# A Minibinder for Thioredoxin-Disulfide Reductase

The target is a thioredoxin-disulfide reductase, or possibly a single domain of that protein.

Target sequence: MQTRYSETAPDRAELDALGGPVLVEFGTNWCGFCRAAQAPLAQAYADHPEVRHVKVEDGPGRRLGRSFGVKLWPTLVFMRDGKELARVVRPVDAGEIADGFARIDPPAA

Starting binder, a helical miniprotein of 85 residues: GPLSPAERRALAQRLFLEFAGDNEAFEEIMGALPKGSSRAEIEAVARRVMERRLRERGKEAVLELVFRIFLRSEMLRDIIRRNQQ

Computed backbone of the complex, before any changes:
């Protein structure tokens, strides 16, 4: 799990070409809602350690966030094999986040 | 009933958190600024955007409190940094 939003990001095409489950997280290191989401995110992520985490800074001129239509921070985009299957905006608890993980990394039968 | 001073401060803090976590507000500020704007120009634009958004929500009475929080914020520092490269 990434701890800071990166100023660099993959292109959308690079991101869409990643195989398997990917969590893309948009926000800023100083956003209060972003900070508040980190503990619930860590709690939910503990059950899905193989999910790739792409944690990127958003804002004016940030192409990746624009391509996903990000309006509010943080936005969590749950992807698998280049397809968005769920998103969560300003999560308040680990349950919302866990539901997103289950969509892209379902439990084994 | 009318808000106490503590309740007004708490409301202002919440409204700032919502504003600072709103990418559309951030883009609106940056889109209205020429590159290399002075701090005073940045503050003026941010105030106008904040005032408009608070007025739309009927919260203009706490504008000065919200703006004071903004003036000390990392959001303002980040706007300045991005405006100046």
């Amino acid at each position: 799990m990434q701890t800071r939003y990166s100023e660099t990001a993959p292109d959308r095409a690079e991101l869409d070409a990643l195989g398997g489950p990917v969590l893309v997280e948009f926000g800023t290191n100083w956003c209060g809602f972003c900070r508040a989401a980190q503990a619930p995110l860590a709690q939910a992520y503990a059950d899905h350690p193989e999910v790739r985490h792409v944690k990127v800074e958003d804002g004016p001129g940030r192409r990746l966030g624009r391509s996903f239509g990000v309006k509010l921070w943080p936005t969590l985009v749950f992807m698998r094999d280049g397809k968005e299957l769920a998103r969560v905006v300003r999560p308040v608890d680990a349950g919302e986040i866990a539901d997103g993980f289950a969509r892209i990394d379902p439990p084994a039968a | 009933g009318p808000l106490s001073p503590a309740e007004r401060r708490a409301l202002a803090q919440r409204l700032f958190l919502e504003f600072a976590g709103d990418n559309e507000a951030f883009e609106e500020i940056m889109g209205a600024l020429p590159k290399g704007s002075s701090r005073a120009e940045i503050e003026a634009v941010a105030r106008r955007v904040m005032e408009r958004r608070l007025r739309e929500r009927g919260k203009e009475a706490v504008l000065e409190l919200v703006f004071r929080i903004f003036l000390r914020s990392e959001m303002l520092r980040d706007i300045i940094r991005r405006n100046q490269q």

The site on the target combines aromatic side chains with accessible loop backbone. Trp30, Phe33, Pro60 and Trp73 offer nonpolar surface, the stretch from Val70 to Trp73 offers main-chain hydrogen bonds, and Glu57, Arg62, Arg66 and Arg90 add charge. The binder meets it with helices 1, 2 and 5 and the loop between the first two.

Each mutant is built on the baseline, the best design so far, and compared with it; all mutations are in the binder. The structures, and every gain, loss or preservation of binding, are computed rather than measured.

## Leu17Asp and Phe26Leu

Leu17, in helix 1, rests against the target's Gly32 and Phe33. Phe26, in helix 2, spreads across the target's Trp30, Gly59, Pro60 and Trp73. With Leu17Asp and Phe26Leu together, predicted binding goes up, and this mutant becomes the baseline.

Asp17 touches only Phe33 and Leu26 only Pro60, while binder Glu74 loses a salt bridge to target Arg35. These reduced contacts do not explain the gain, and neither mutation can be credited alone.

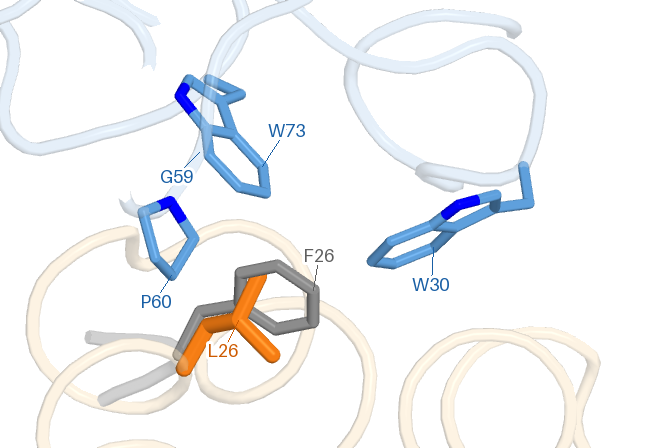
Phe26Leu, with the old side chain in gray, the new one in orange, and target residues Trp30, Gly59, Pro60 and Trp73 in blue. The close-ups each come from a single predicted structure, whose polar contacts are dashed; the text counts only contacts that most of the models share.

## Gly21Trp and Met75Trp

Gly21 ends helix 1, where its backbone hydrogen-bonds to target Arg90 and to the main chain of target Trp73. Met75, in helix 5, lies against target Trp30. Set against the baseline, the double tryptophan mutant is computed to bind far more weakly.

No reliable bound arrangement emerges. A plausible inference is that an indole ring cannot fit where glycine lets the two backbones meet, although Met75Trp may contribute.

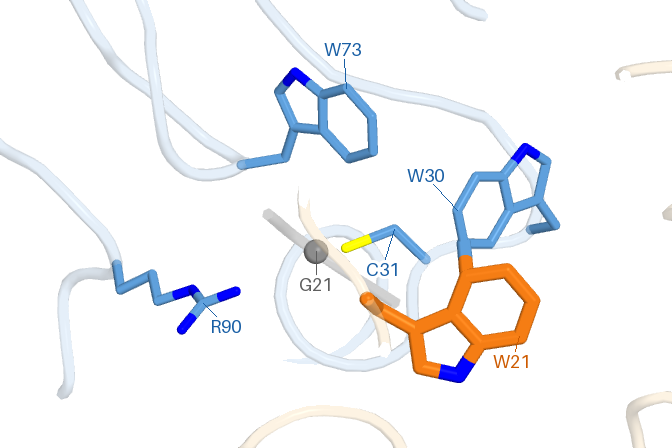
Gly21Trp beside target residues Trp30, Cys31, Trp73 and Arg90.

## Lys59Tyr and Ile80Val

Neither the binder's Lys59, in a loop, nor its Ile80, in helix 5, keeps consistent contact with the target. Once they become tyrosine and valine, the binder is predicted to hold the target more tightly, and both mutations join the baseline.

The new residues also lack lasting target contacts. Any benefit is presumably indirect, perhaps through the binder's own fold, and cannot be divided between them.

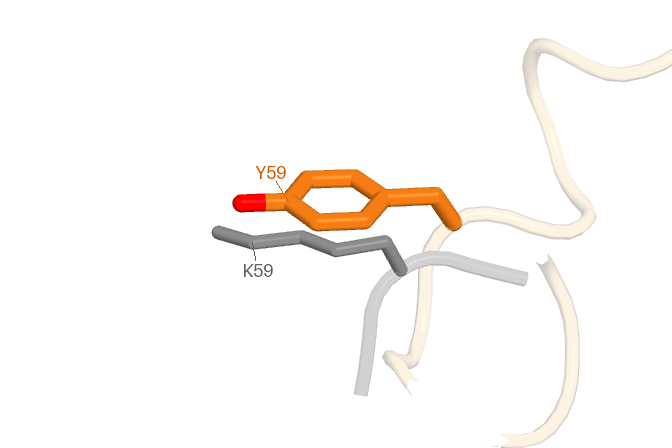
Lys59Tyr, with no target residue near enough to be drawn.

## Asp17Phe and Gly21Ile

Both mutations fall in helix 1, where Asp17 touches target Phe33 and Gly21 bonds through its backbone to target Trp73 and Arg90. The pair is expected to leave the binder gripping far less tightly, and the baseline stands.

The mutant cannot be placed on the target with confidence. Crowding by a branched side chain at position 21 is a likely cause, though the phenylalanine may also matter.

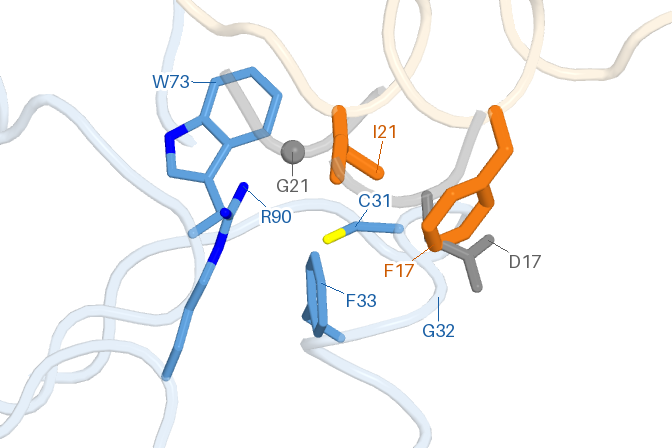
Gly21Ile and Asp17Phe with target residues Cys31, Gly32, Phe33, Trp73 and Arg90.

## Asn23Glu

Asn23 opens helix 2, nestling against the target's Gly59, Lys71 and Trp73 and pairing its backbone with that of Lys71. The computed effect of Asn23Glu is to weaken binding, so it is not kept.

Glutamate preserves those contacts and adds a salt bridge to target Arg66, while binder Arg81 gains one to target Glu57. The cost of stripping water from a carboxylate at position 23 may outweigh the new attractions.

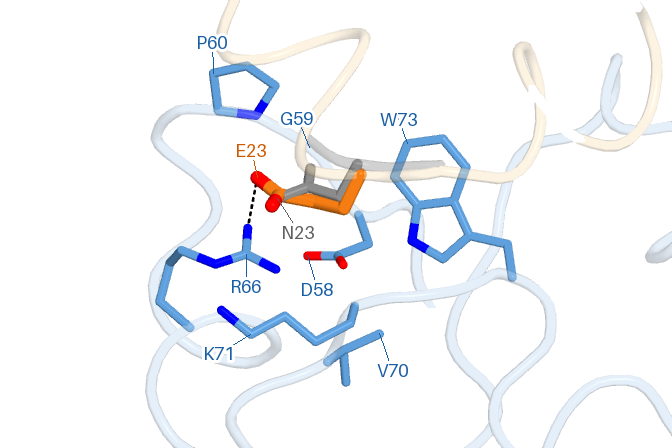
Asn23Glu among target residues including Gly59, Arg66, Lys71 and Trp73.

## Gly21Tyr and Asp78Phe

Aromatic rings replace Gly21, the partner of target Trp73 and Arg90, and Asp78, which sits in helix 5 against target Trp30 and near the like-charged Glu57. Predicted binding drops steeply, and both mutations are discarded.

Tyr21 lies along target Trp30 through Phe33 and keeps the Arg90 bond, but loses the Trp73 bond. Phe78 touches Trp30 and Glu57. Binder Asp17 and Glu18 both leave Phe33, and Glu18 releases Arg90, suggesting that the tyrosine displaces helix 1. New polar contacts from binder Asn23 and Glu24 apparently do not compensate.

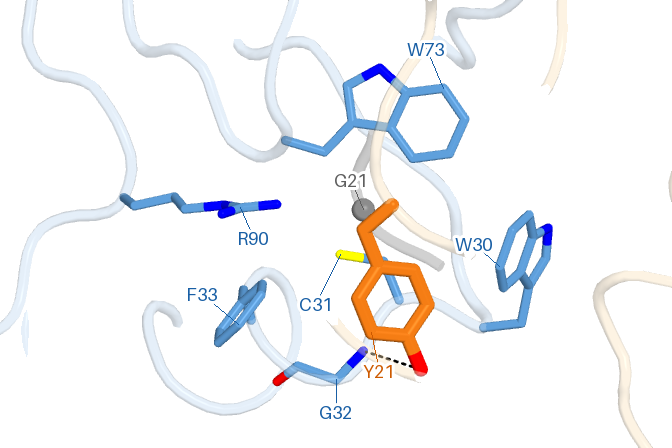
Gly21Tyr with target residues Trp30 through Phe33, Trp73 and Arg90.

## Leu26Ile

In the current baseline model, Leu26 of helix 2 reaches the target's Trp30 and Trp73 as well as Pro60. Compared with that design, the Leu26Ile mutant has inferior predicted binding and is set aside.

Isoleucine touches the same residues, so the difference may lie in shape. Branching next to the backbone suits a helix less well and could alter the fit against these rings.

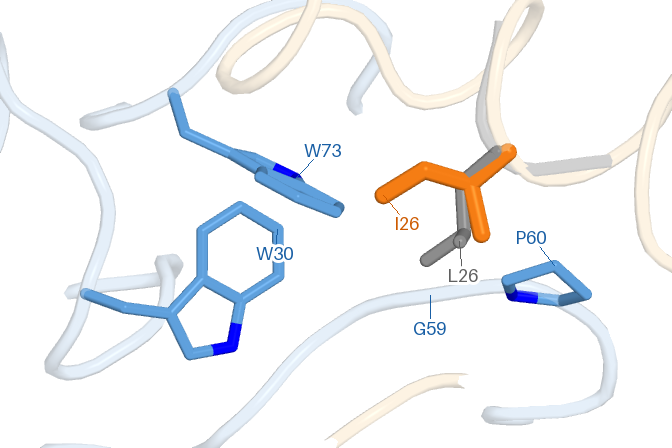
Leu26Ile facing target residues Trp30, Gly59, Pro60 and Trp73.

## Glu18Val and Glu74Trp

Glu18, in helix 1, leans on target Phe33 and hydrogen-bonds through its backbone to target Arg90. Glu74, in helix 5, touches target Trp30. With valine and tryptophan in their places, the modelled binder holds on far more loosely, and the baseline is unchanged.

Each new side chain keeps its aromatic neighbour, but position 18 loses the Arg90 bond and binder Asp17 leaves Phe33. Valine may disturb the seating of helix 1, although its effect cannot be separated from that of Glu74Trp.

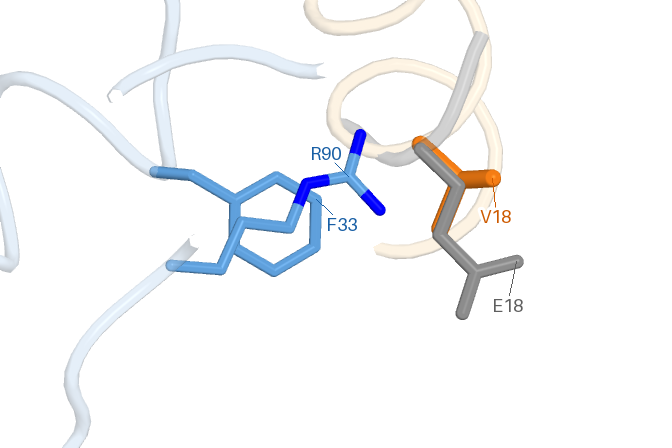
Glu18Val next to target residues Phe33 and Arg90.

## Gly21Asn

Here Gly21 alone changes, putting a modest polar side chain beside the backbone bonds to target Trp73 and Arg90. By prediction, Gly21Asn leaves the binder far less tightly bound, so glycine stays.

The model yields no dependable binding geometry. This time the loss belongs to position 21 alone, which suggests that the close approach of the chains depends on glycine's small size or its unusual backbone freedom.

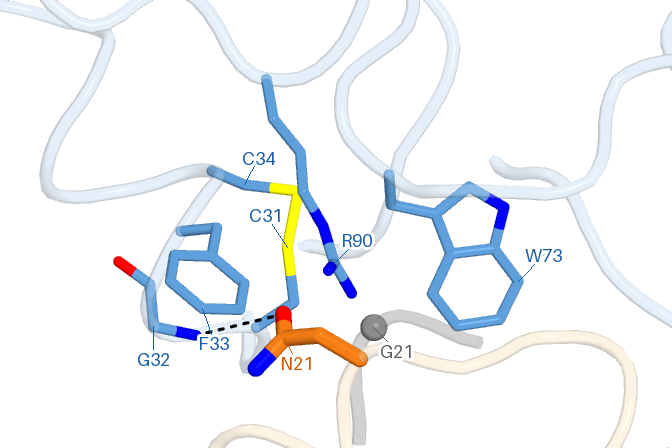
Gly21Asn with target residues Cys31 through Cys34, Trp73 and Arg90.

## Gly31Ala and Leu76Ala

The binder's Gly31, in helix 2, and Leu76, in helix 5, have no regular partners on the target. Changing both to alanine leaves computed binding about as it is, and the baseline is retained.

Neither alanine engages the target. Both positions seem to tolerate this small, helix-friendly residue, unless opposing effects cancel.

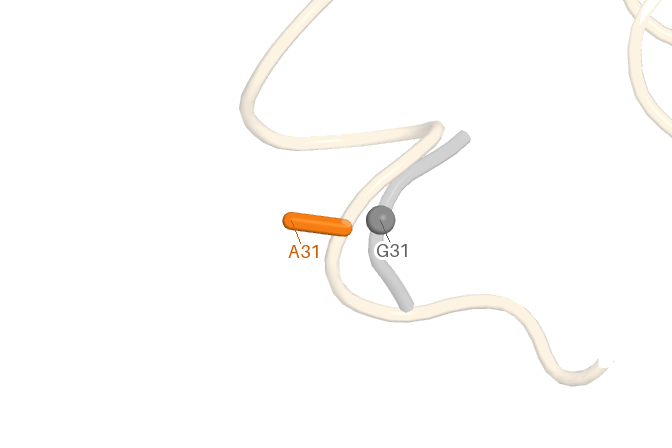
Gly31Ala, with no target residue within drawing distance.

## Asp17Ile and Glu27His

Asp17 meets target Phe33 from helix 1, and Glu27 meets target Pro60 from helix 2. With Asp17Ile and Glu27His, predicted binding falls sharply, and neither is carried forward.

Ile17 still touches Phe33, and His27 touches target Gly59 as well as Pro60. However, binder Glu18 loses its bond to target Arg90, and binder Asn23 trades its Gly59 contact for hydrogen bonds to target Asp58 and Val70. The interface appears to shift, and either mutation could be responsible.

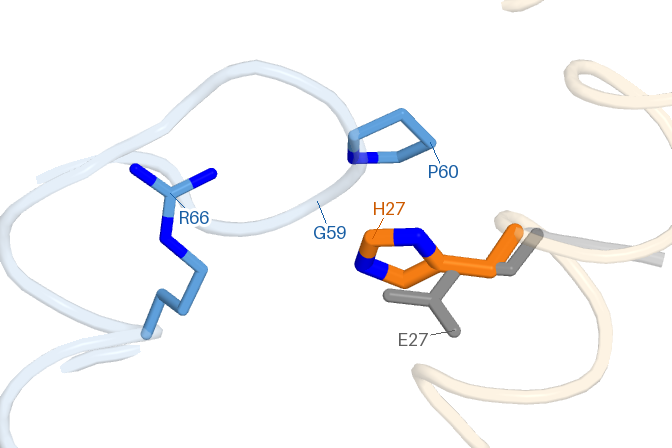
Glu27His near target residues Gly59, Pro60 and Arg66.

## Asn23Gln

Asn23Gln lengthens the amide side chain that lies against the target's Gly59, Lys71 and Trp73. Beside the baseline, the mutant's predicted binding is essentially indistinguishable, and asparagine remains.

Gln23 keeps these contacts and the backbone bond to Lys71, and also reaches target Arg66. Since glutamine is about the size of glutamate, the earlier loss with Asn23Glu probably reflects charge more than length.

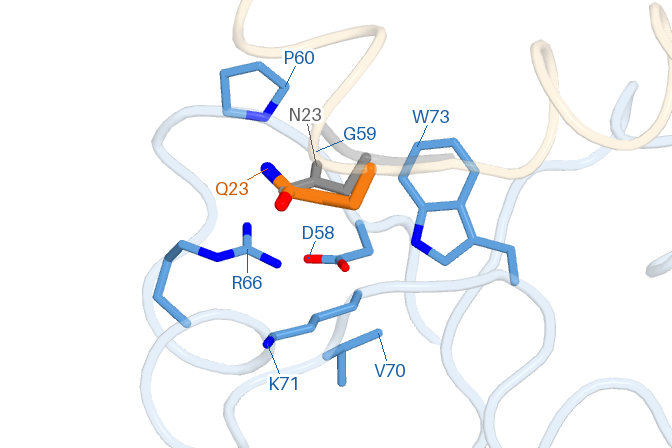
Asn23Gln among target residues including Gly59, Arg66, Lys71 and Trp73.

## Gly21Phe and Asp22Glu

This mutant alters Gly21, bonded to target Trp73 and Arg90, and the adjoining loop residue Asp22, which rests on target Leu72. Once phenylalanine and glutamate are installed, the binder is expected to attach far more loosely, and the pair is dropped.

Its position on the target is too uncertain to assign contacts. Losing the glycine is probably explanation enough, so little can be inferred about Asp22Glu.

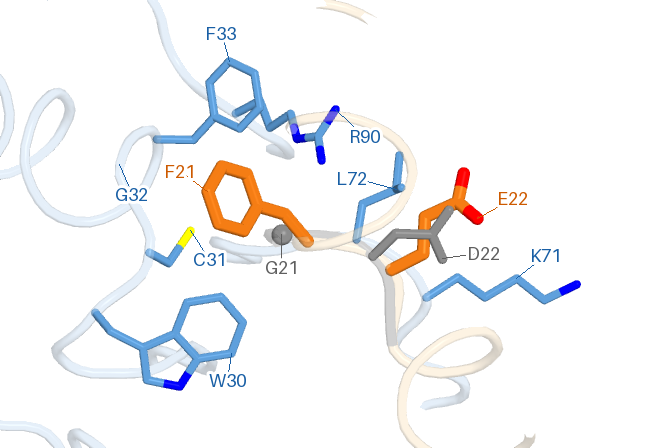
Gly21Phe and Asp22Glu with target residues Trp30 through Phe33, Lys71, Leu72 and Arg90.

## Asn23Gly

Asn23Gly removes the side chain that fits against the target's Gly59, Lys71 and Trp73. It is predicted to leave the binder less tightly bound and is not adopted.

Only the backbone bond to Lys71 survives at this position. Binder Asp17 also parts from target Phe33, and binder Glu27 from target Pro60, so the side chain plausibly helps seat both helices.

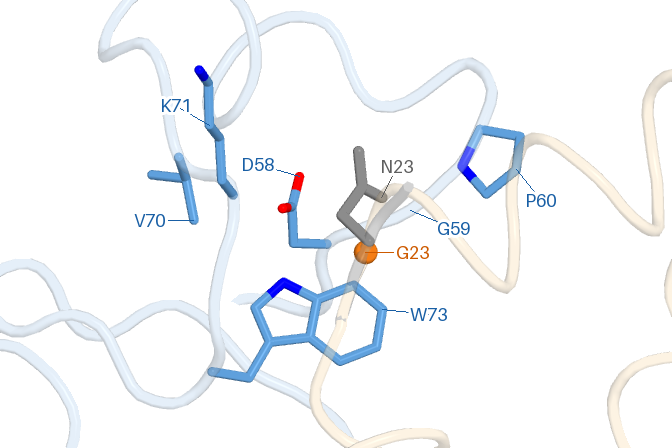
Asn23Gly beside target residues including Gly59, Lys71 and Trp73.

## Asp17Val

Asp17, the helix 1 neighbour of target Phe33, now changes on its own. What Asp17Val does to modelled binding is weaken it greatly, so aspartate is retained.

Valine touches target Gly32 and Phe33, as the original leucine does, while binder Asn23 loses contact with target Gly59. An aromatic neighbour evidently need not call for a hydrophobic partner. Branching near the backbone may strain the helix, which would also fit the mutant containing Asp17Ile.

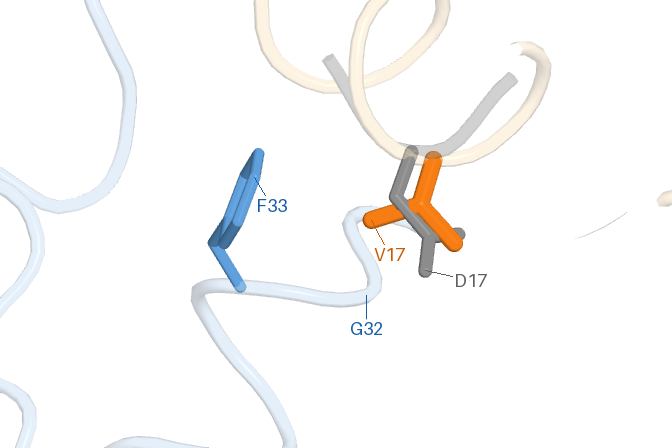
Asp17Val against target residues Gly32 and Phe33.

## Leu76Pro

Leu76 lies in helix 5 and makes no sustained contact with the target. With Leu76Pro, predicted binding rises substantially, and the mutant becomes the baseline.

Proline itself stays out of the interface. Further along the helix, binder Arg82 settles against target Glu57, and binder Arg81 forms a salt bridge with it, despite approaching the positive target Arg62. Proline often bends a helix and may reposition this one, which alanine would not be expected to do. That remains an inference, since the Arg81 bridge also appears in mutants predicted to bind less well.

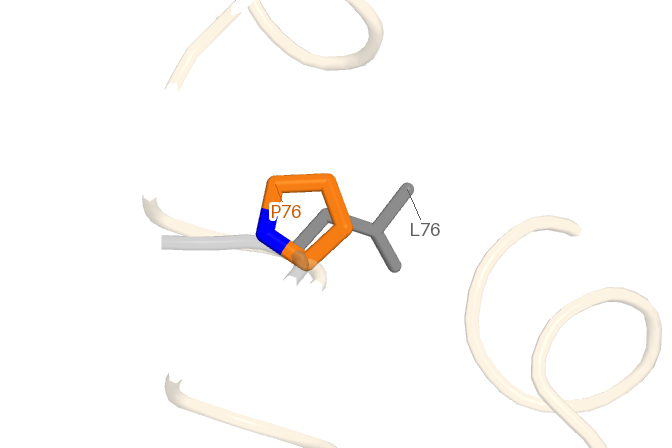
Leu76Pro, with no target residue close enough to appear.

## Arg82Met and Gln85Met

Arg82, in helix 5, forms a salt bridge with target Glu57 and a hydrogen bond to the backbone of target Asp58, while lying near target Arg62. The terminal Gln85 only grazes the target's Glu7 and Arg62. Set against the baseline, the double methionine mutant shows much the same computed binding and is not kept.

Met82 rests on target Trp30 and Glu57, and Met85 brushes Arg62. Added nonpolar contact and reduced charge repulsion may offset the lost polar bonds.

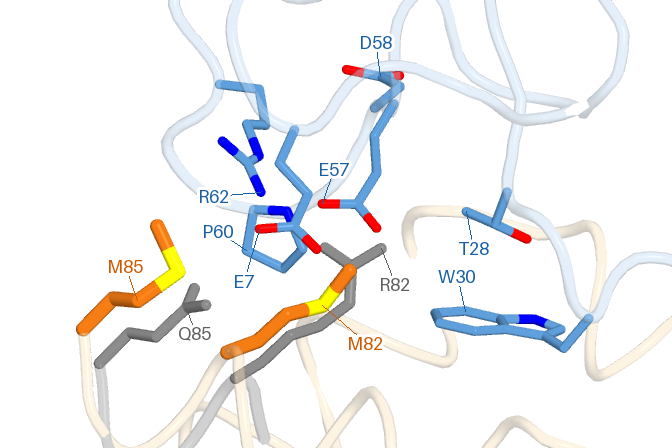
Arg82Met and Gln85Met with target residues including Glu7, Trp30, Glu57, Asp58 and Arg62.

## The final design and what the target favors

The best design carries Leu17Asp, Phe26Leu, Lys59Tyr, Leu76Pro and Ile80Val. It is predicted to bind far better than the starting binder, and its interface is modelled with confidence.

Final sequence: GPLSPAERRALAQRLFDEFAGDNEALEEIMGALPKGSSRAEIEAVARRVMERRLRERGYEAVLELVFRIFLRSEMPRDIVRRNQQ

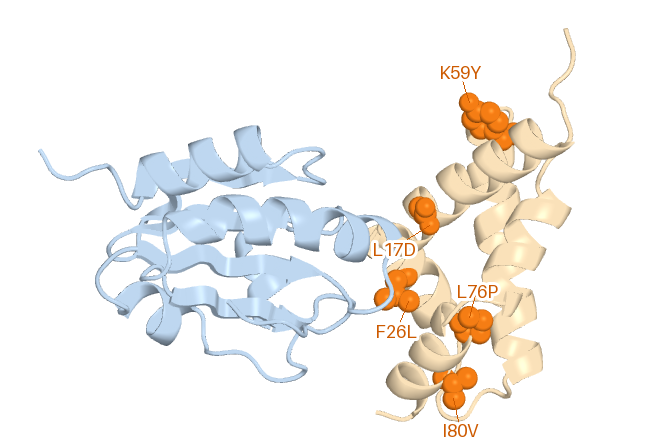
The final complex, with the target in pale blue, the binder in pale orange, and side chains that differ from the start as orange spheres.

Above all, the predictions favor a close backbone fit, with binder Gly21 bonded to target Trp73 and Arg90, and binder residue 23 to target Lys71. Every mutant that replaces Gly21 fares far worse. Position 23 prefers a neutral amide, asparagine or glutamine, over glutamate or glycine.

Around this anchor, the favored binder sets Asp17 and Glu18 against target Phe33, and Leu26 against target Pro60 and Trp73. Valine or isoleucine at these binder positions, wherever tried, accompanies weaker predicted binding. Binder Glu27 and Met30 also cover Pro60, with Glu27 bridging to target Arg66, while binder Ala20, Glu74, Met75 and Asp78 surround target Trp30.

At the edge, binder Arg81 and Arg82 pair with target Glu57, although methionine appears acceptable at position 82. Away from the interface, the predictions favor Pro76, and Tyr59 together with Val80. They give little support to adding bulk or hydrophobic surface around the end of helix 1, where the two backbones need room to meet.